Biochemist: An arginine on a strand stands out at this site, beside helices rich in alanine. The target is a putative quinol monooxygenase from Alphaproteobacteria.

Its sequence is MSAIVHVVAVLETKPGTRDAVLAAFADNLPAVLAEKGCLKYVPTVDTETSAAPYGPDTIVVIEEWETQGDLDAHAVAPHMAKFSQRIGDHIIGRRIHVMTQA

The starting minibinder, 79 residues long, is QKKLTKESLRELAEKSGFPSNFGAEGPFFFGLSPASKAFVSLLVRLVEKSPEAAERAQQAAREIDVDTFLDILVEELNQ

Modelled complex:
């Protein structure tokens, strides 16, 4: 009965910093993908053909976790703390949407 | 700096959106709010001081055992 936890994390970066934040995501990605319960962790940006783009300073991270506990452990993982500190000055907005299958 | 208390850490964690699905309340500012910056800084200090304790704290978070998580932080960061 336990449903996969889906996450849509919408990050707004300071103009000119999105590439630095994407580089930080890429450097951190192997550690996140190795976490217990990580089923999906994909930083994304608009396609060139998007009819309703988020914009040039937005990153949308699409995630799936086996359990809520796995997501909570992710939030305080050592590599996530360092990642957060690395990008903190670049981020001007963040919304985290935790979702379940309807 | 004054010693950390479990109560002050709980308040800091709650203001930073932990434990939660990253905040069921209002907008959350990753790295923008004083609380979230302080909370992240404490987590970095924990990792640097004792990777083993950081791993135990992470496991407590996985079990949604907030009391054990906060106890580990208090014990390690007040040393």
């Amino acid at each position: 009965m336990s449903a996969i936890v889906h996450v849509v994390a919408v990050l707004e970066t300071k103009p000119g910093t999105r590439d630095a934040v994407l580089a930080a995501f890429a450097d951190n990605l192997p550690a996140v993908l190795a976490e217990k319960g990580c089923l999906k962790y994909v930083p994304t940006v608009d396609t060139e053909t998007s009819a309703a783009p988020y914009g040039p300073d937005t990153i949308v991270v699409i995630e799936e976790w086996e359990t809520q506990g796995d997501l909570d452990a992710h939030a305080v993982a050592p590599h996530m703390a360092k990642f957060s500190q690395r990008i903190g000055d670049h981020i001007i907005g963040r919304r985290i949407h935790v979702m379940t299958q309807a | 700096q004054k010693k950390l208390t479990k109560e002050s850490l709980r308040e800091l964690a709650e203001k930073s959106g932990f434990p939660s699905n990253f905040g069921a309340e209002g907008p959350f500012f990753f790295g923008l709010s004083p609380a979230s910056k302080a909370f992240v800084s404490l987590l970095v200090r924990l990792v640097e001081k004792s990777p083993e304790a950081a791993e135990r704290a992470q496991q407590a978070a996985r079990e949604i055992d907030v009391d054990t998580f906060l106890d580990i932080l208090v014990e390690e960061l007040n040393q």

Structural biologist: That arginine is the target's R94. All structures and binding effects here are computed, and none is an experimental result.

Biochemist: Each step changes the best design so far, initially the starting one. Suppose F28R and F30Y are present. Is it a poorer binder?

Structural biologist: No, it is predicted to be about as good. Both sit in the binder's long loop. F28 grazes target R94, and arginine only brushes the next two residues. Y30 keeps the phenylalanine's contact with R94 but loses target I87, while binder P27 picks up target H97. The exchanges seem to balance, and neither change is kept.

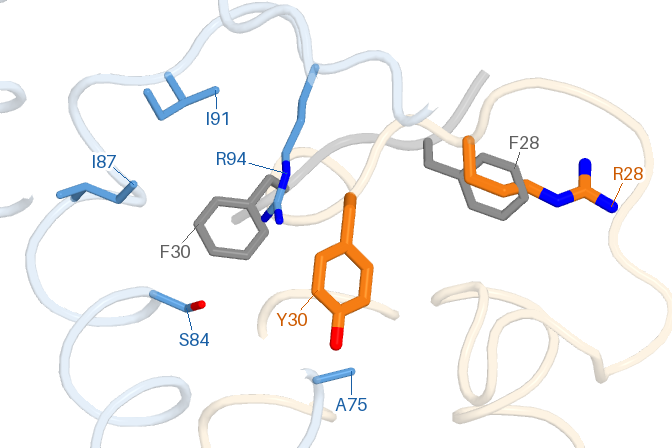
F30Y and F28R near target I87 and R94, with old side chains gray, new ones orange and target residues blue. The close-ups each come from a single predicted structure, whose polar contacts are dashed; some don't hold up in repeat predictions, and the text doesn't count them.

Biochemist: Would F39Y with V44L count as affinity maturation?

Structural biologist: No, predicted affinity erodes. Both are in the binder's second helix. F39 rests against target V76, a contact the more polar tyrosine fails to hold. Leucine at 44 reaches beyond target A81 to K82 and Q85, but the extra reach doesn't rescue the pair.

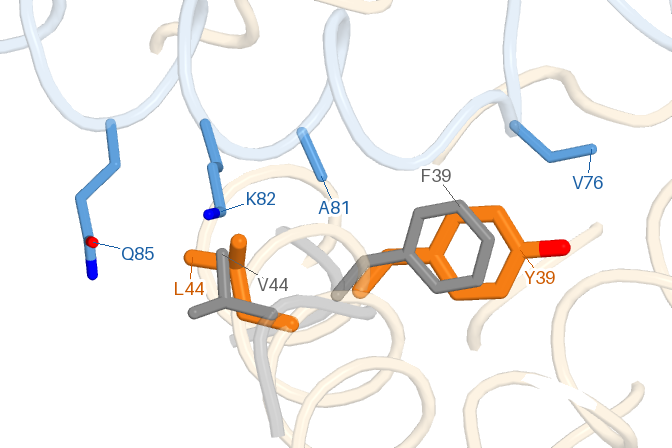
V44L and F39Y with target V76, A81, K82 and Q85.

Biochemist: Do G31Q and F69M improve binding, or are they a liability?

Structural biologist: A serious predicted liability, with no reliable placement of the binder. The loop's G31 lies just against target G88, where glutamine may not fit. F69, in the fourth helix, covers target V76, and flexible methionine may cover it less well. Either could be responsible.

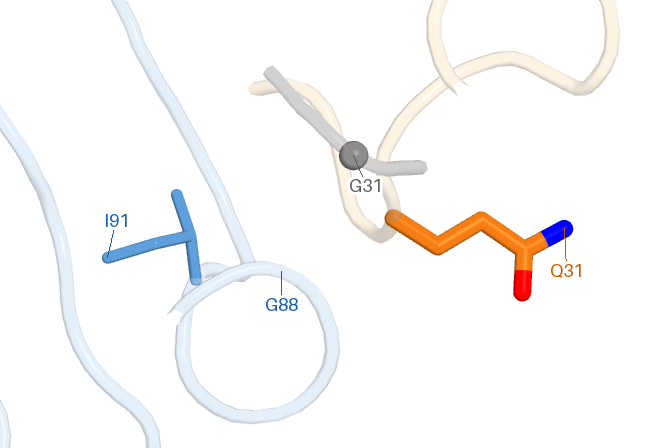
G31Q laid onto the earlier pose, near target G88 and I91.

Biochemist: Is binding preserved with F30Y and R62Q?

Structural biologist: Yes, essentially preserved in the model, though the pair isn't adopted. Y30 lies against target F83, S84 and R94. R62, in the third helix, forms a salt bridge with target D70 and a hydrogen bond to the K36 backbone. Glutamine gives up both but hydrogen-bonds to D70, so a neutral polar partner apparently can serve.

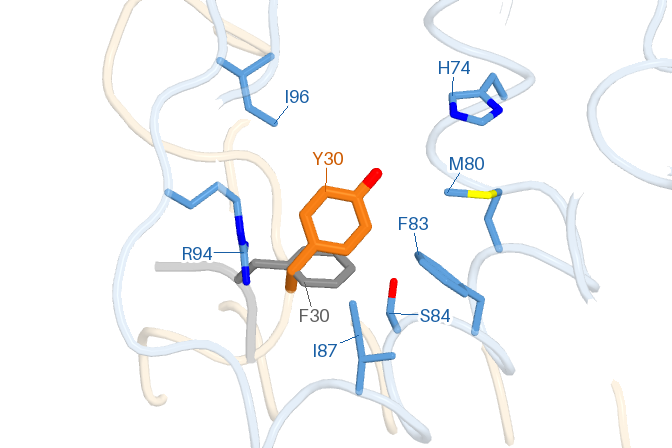
F30Y among target F83, S84, I87 and R94.

Biochemist: How do N21W and Q58Y change affinity?

Structural biologist: They are predicted to lower it. In the loop, tryptophan trades a faint touch on target V98 for contact with D72. In the third helix, tyrosine adds target P78 but loses glutamine's hydrogen bond to the A73 backbone. The binder's R62 salt bridge and F30's contact with R94 also go, so the bulk may unsettle the fit.

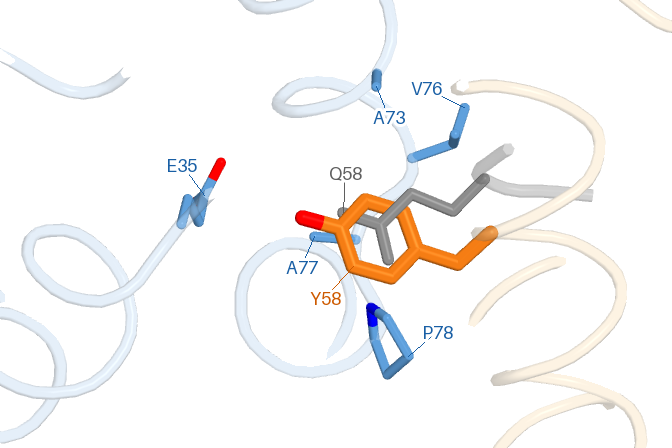
Q58Y beside target A73, A77 and P78.

Biochemist: Suppose the binder carries F28W and R62S. Is it poorer?

Structural biologist: Yes, the prediction is poorer. W28 finds target A75, but serine at 62 only skims target G69 and A73. Unlike arginine or glutamine, it seems too short to reach D70, which may explain the decline.

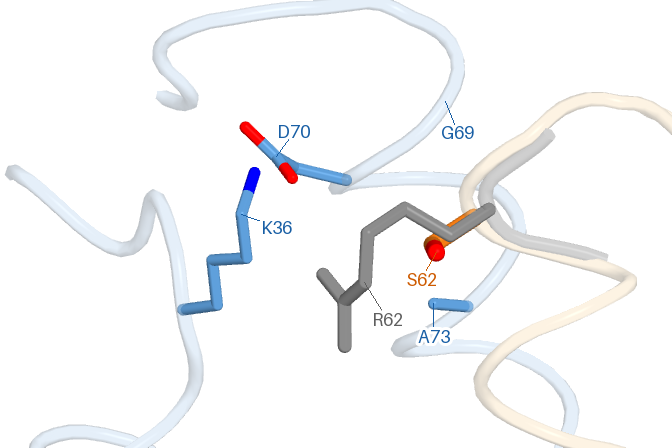
R62S with target K36, G69, D70 and A73.

Biochemist: Would L32I with V47G be considered affinity-maturing?

Structural biologist: Yes, predicted affinity matures, and this becomes the best design so far. In the loop, isoleucine keeps leucine's contact with target I91 and trades I92 for R94. Glycine in the second helix nearly lets go of target P78, which binder A54 now meets. Removing the valine may let the helices settle differently, although binder Q58 loses its hydrogen bond and I64 its contact with target G69. I can't divide the credit.

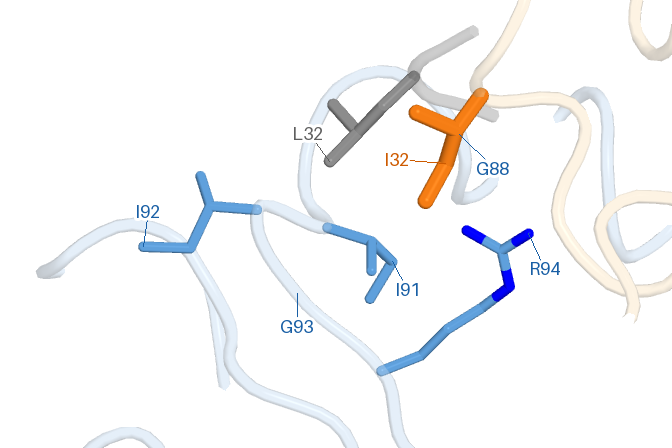
L32I near target I91, I92 and R94.

Biochemist: Building on that, are G26F and V44G an improvement or a liability?

Structural biologist: A severe liability by prediction, leaving no trustworthy pose. The loop's G26 hydrogen-bonds through its backbone to target R94, perhaps in a shape phenylalanine can't adopt. V44 now touches target A81, K82 and Q85; glycine removes that side chain and may loosen the helix.

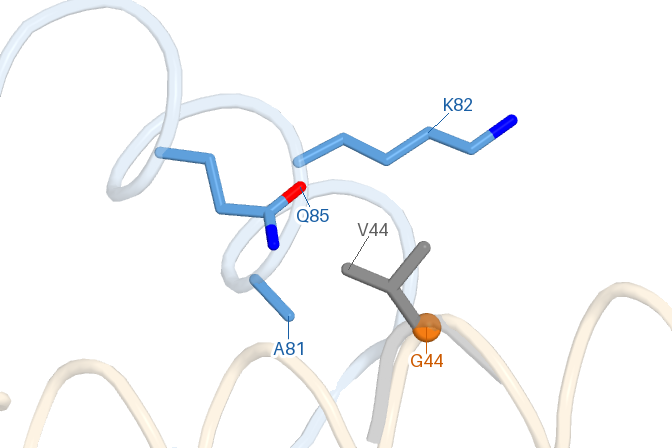
V44G laid onto the earlier pose, facing target A81, K82 and Q85.

Biochemist: Does binding survive I32E and A35L?

Structural biologist: It is predicted to fall sharply, with no convincing complex. Glutamate might seem a partner for target R94, but it also puts charge against I91, where leucine and isoleucine both sit. A35, in the second helix, has no stable target contact, so leucine might act through the binder's own fold.

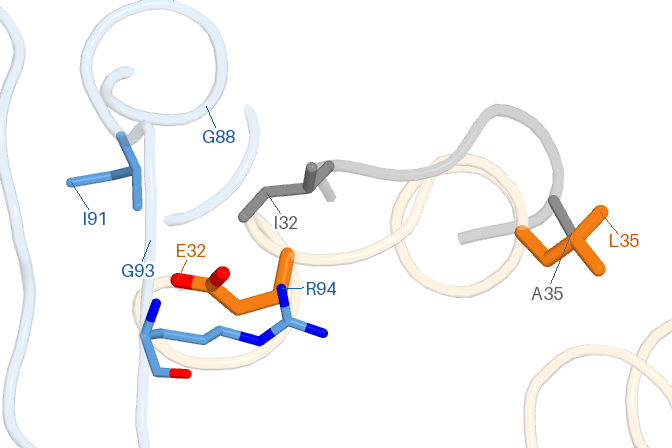
I32E and A35L laid onto the earlier pose, near target I91 and R94.

Biochemist: What do N21A and F69I do to affinity?

Structural biologist: They probably lower it, according to the model. Neither residue at 21 holds on to the target. Isoleucine at 69 loses the ring's contact with target V76, plausibly for lack of reach, and binder R62 comes close to the like charge of target K36.

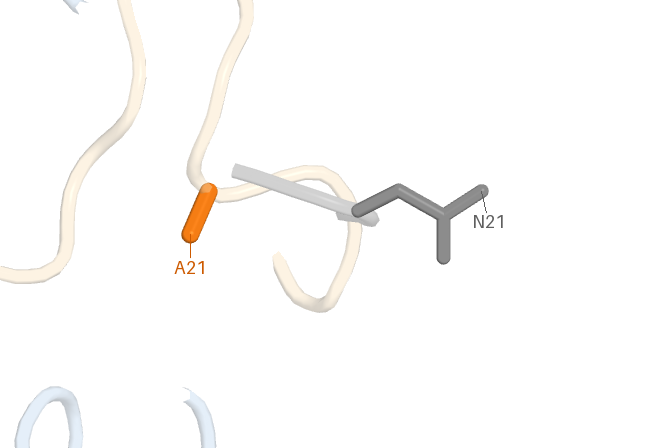
N21A, with the old binder laid onto the new pose and no target residue close enough to draw.

Biochemist: Suppose we have A13L and E25K. Does binding suffer?

Structural biologist: No, it is computed to be about as good, and the best design so far stays. Position 13, in the first helix, is out of contact either way. The loop's E25 has a backbone hydrogen bond to target R94, which disappears with lysine, as does binder F30's contact there. The contacts don't explain why this costs so little.

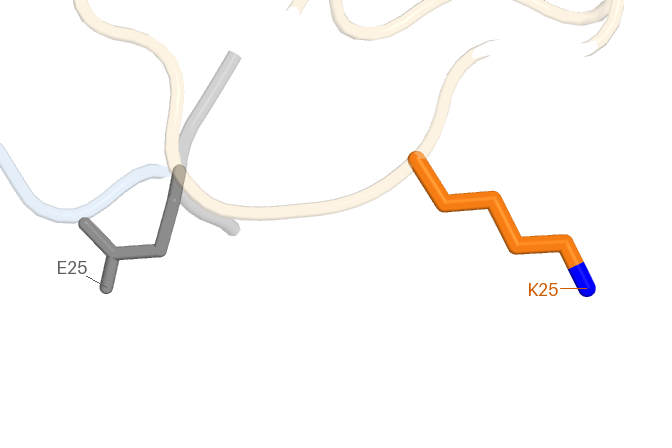
E25K, with the old binder laid onto the new pose and no target residue close enough to draw.

Biochemist: Would P27H with E48A mature affinity?

Structural biologist: No, predicted affinity erodes badly, and the pose becomes uncertain. The loop's P27 only grazes target R94, and E48 in the second helix only grazes target K82. Such light contacts explain little, though proline may brace the loop and glutamate may offer charge attraction.

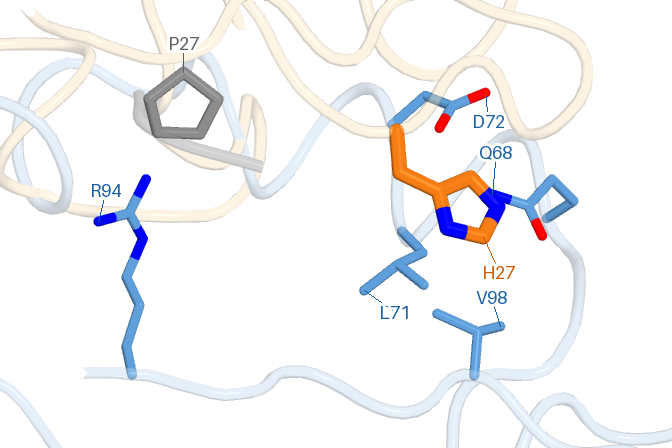
P27H laid onto the earlier pose, near target D72, R94 and V98.

Biochemist: Do F30M and K37P help or hinder?

Structural biologist: They are predicted to hinder greatly, and no dependable pose emerges. F30 sits among target L11, F83 and R94, its backbone hydrogen-bonded to S84, and methionine lacks its flat ring. Proline at 37 removes a salt bridge to target D89 and may distort the second helix.

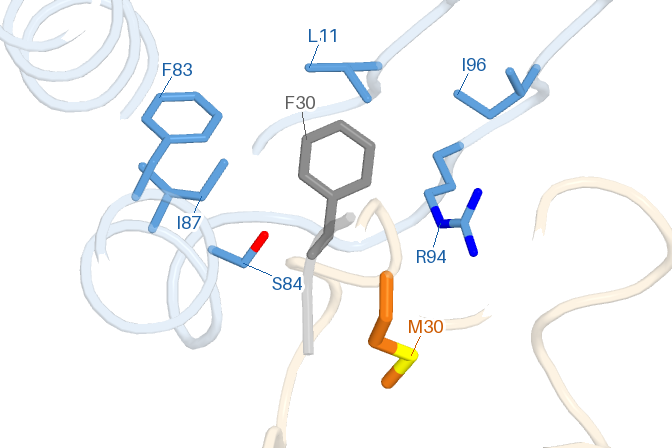
F30M among target L11, F83, S84 and R94.

Biochemist: Is binding preserved in the G31A, I64K variant?

Structural biologist: Preserved and improved, the model predicts, so both carry forward into the best design so far. Glycine hardly meets target S84, whereas alanine's methyl rests against it, apparently fitting where glutamine may be too large. In the loop after the third helix, I64 just brushes target D72; lysine forms a salt bridge with it. Either or both could help, despite binder V44 losing target Q85.

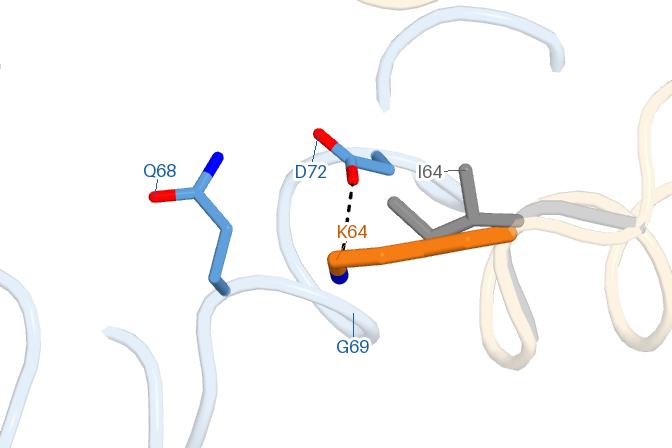
I64K with target Q68, G69 and D72.

Biochemist: From there, how do F18M and F29E affect affinity?

Structural biologist: The model expects them to lower it. Both are loop positions, and methionine keeps F18's contact with target V76. F29 lies on target A75 with a backbone hydrogen bond to S84, while glutamate merely grazes R94. The binder shifts, its F22 leaving A75 and its F30 leaving L11, so the ring at 29 may help seat the loop.

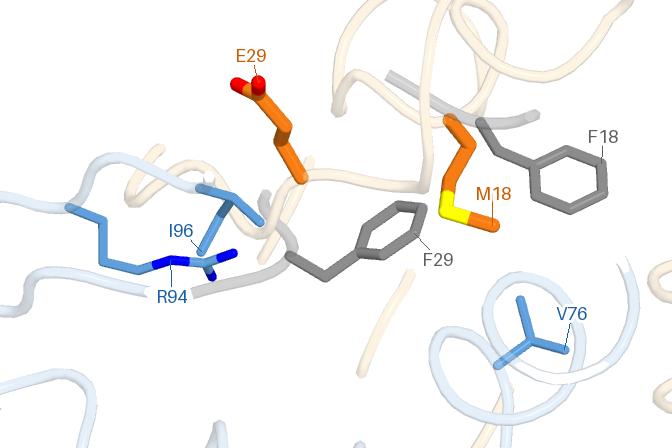
F29E and F18M near target V76, R94 and I96, with the old binder laid onto the new pose.

Biochemist: Suppose F30A and A54R are introduced. Is the binder poorer?

Structural biologist: Yes, far poorer in prediction, with no credible pose. Alanine can't fill the space F30 occupies against target L11, I87 and R94. A54, in the third helix, sits against target P78, where arginine may be too bulky.

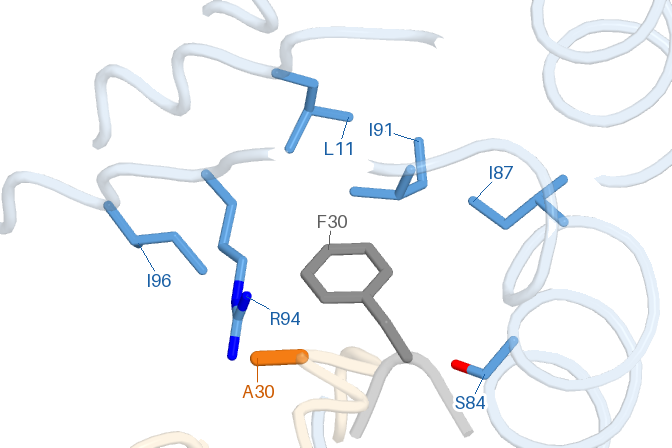
F30A laid onto the earlier pose, among target L11, I87 and R94.

Biochemist: Are A54E and F69Y affinity-maturing?

Structural biologist: No, computed affinity erodes steeply. Yet E54 still meets target P78, and Y69 still meets V76. Binder S41 gains a hydrogen bond to target Q85, while binder Q58 loses V76. That hardly explains so large a drop; placing polar groups against nonpolar surface may be the cost.

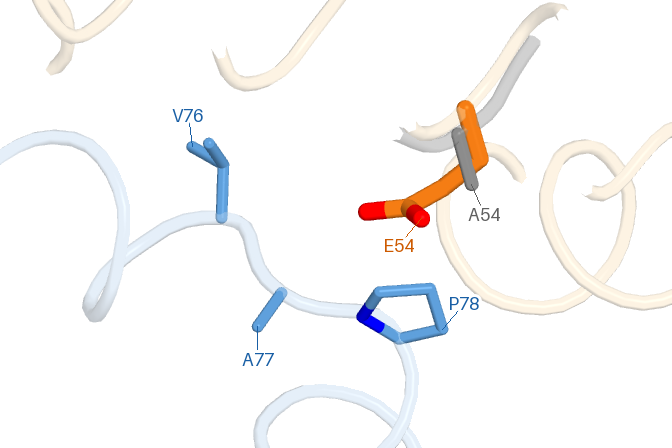
A54E beside target V76, A77 and P78.

Biochemist: Are P19A and Q58D a gain or a liability?

Structural biologist: A major predicted liability, and the binder's position is unresolved. P19 has no lasting target contact but may stiffen the loop. Q58 lies along target V76 and A77, a nonpolar surface that probably suits a short, charged aspartate poorly.

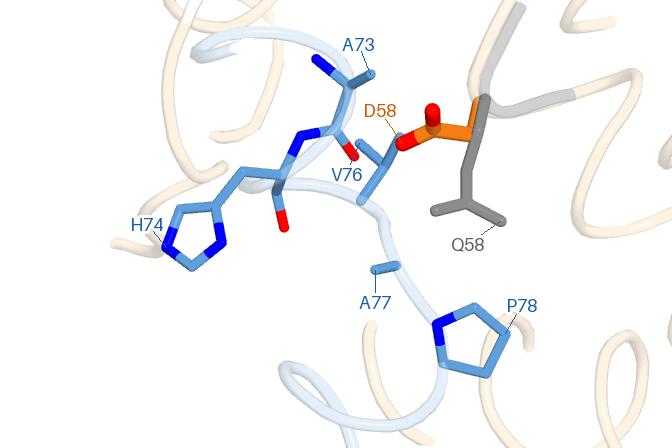
Q58D laid onto the earlier pose, near target A73, V76 and A77.

Biochemist: Is binding retained with F22S and R62K?

Structural biologist: No, it is predicted to be reduced. Serine loses the loop ring's contacts with target D72 and A75. Lysine keeps the salt bridge to target D70 but loses A73 and brings its charge near K36. That bridge alone seems insufficient to make up for these losses.

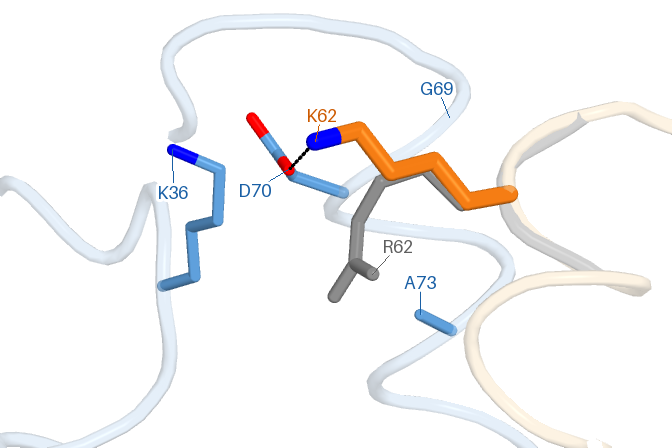
R62K with target K36, G69, D70 and A73.

Biochemist: Which design comes out best overall?

Structural biologist: The one carrying G31A, L32I, V47G and I64K. It is predicted to bind far better than the start, with a confidently modelled interface.

Its sequence is QKKLTKESLRELAEKSGFPSNFGAEGPFFFAISPASKAFVSLLVRLGEKSPEAAERAQQAAREKDVDTFLDILVEELNQ

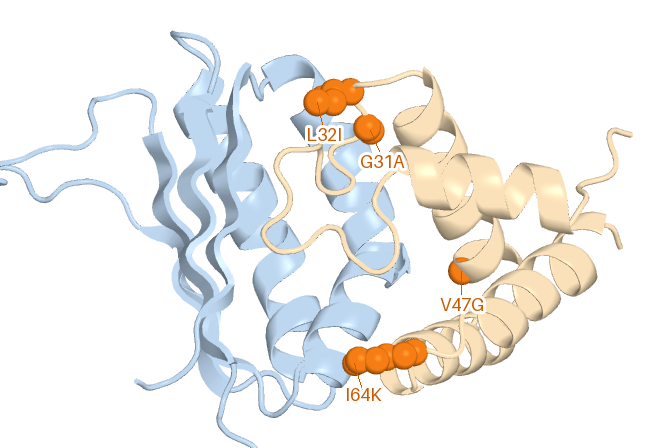
The final complex, with the target pale blue, the binder pale orange and side chains that differ from the start as orange spheres.

Biochemist: What does this target want from a binder?

Structural biologist: The predictions favor aromatic cover over nonpolar surface, though paired changes make each assignment an inference. Binder F30 fits against target L11, I87 and R94, and tyrosine is tolerated there. F22 and F29 cover target A75, while F18 and F69 gather on V76, joined by F39 in the starting design.

Close approaches favor small residues: alanine at binder 31 against target S84, and alanine at 54 against P78, with glycine at 47 nearby. Modest nonpolar side chains suit 32 and 44, and glutamine suits 58. The target's acids favor long partners, lysine at binder 64 for D72 and arginine or glutamine at 62 for D70.

The predictions argue against stripping away those rings, putting charge at binder 32, 54 or 58, or replacing the loop's P19, G26 and P27, which may hold its shape.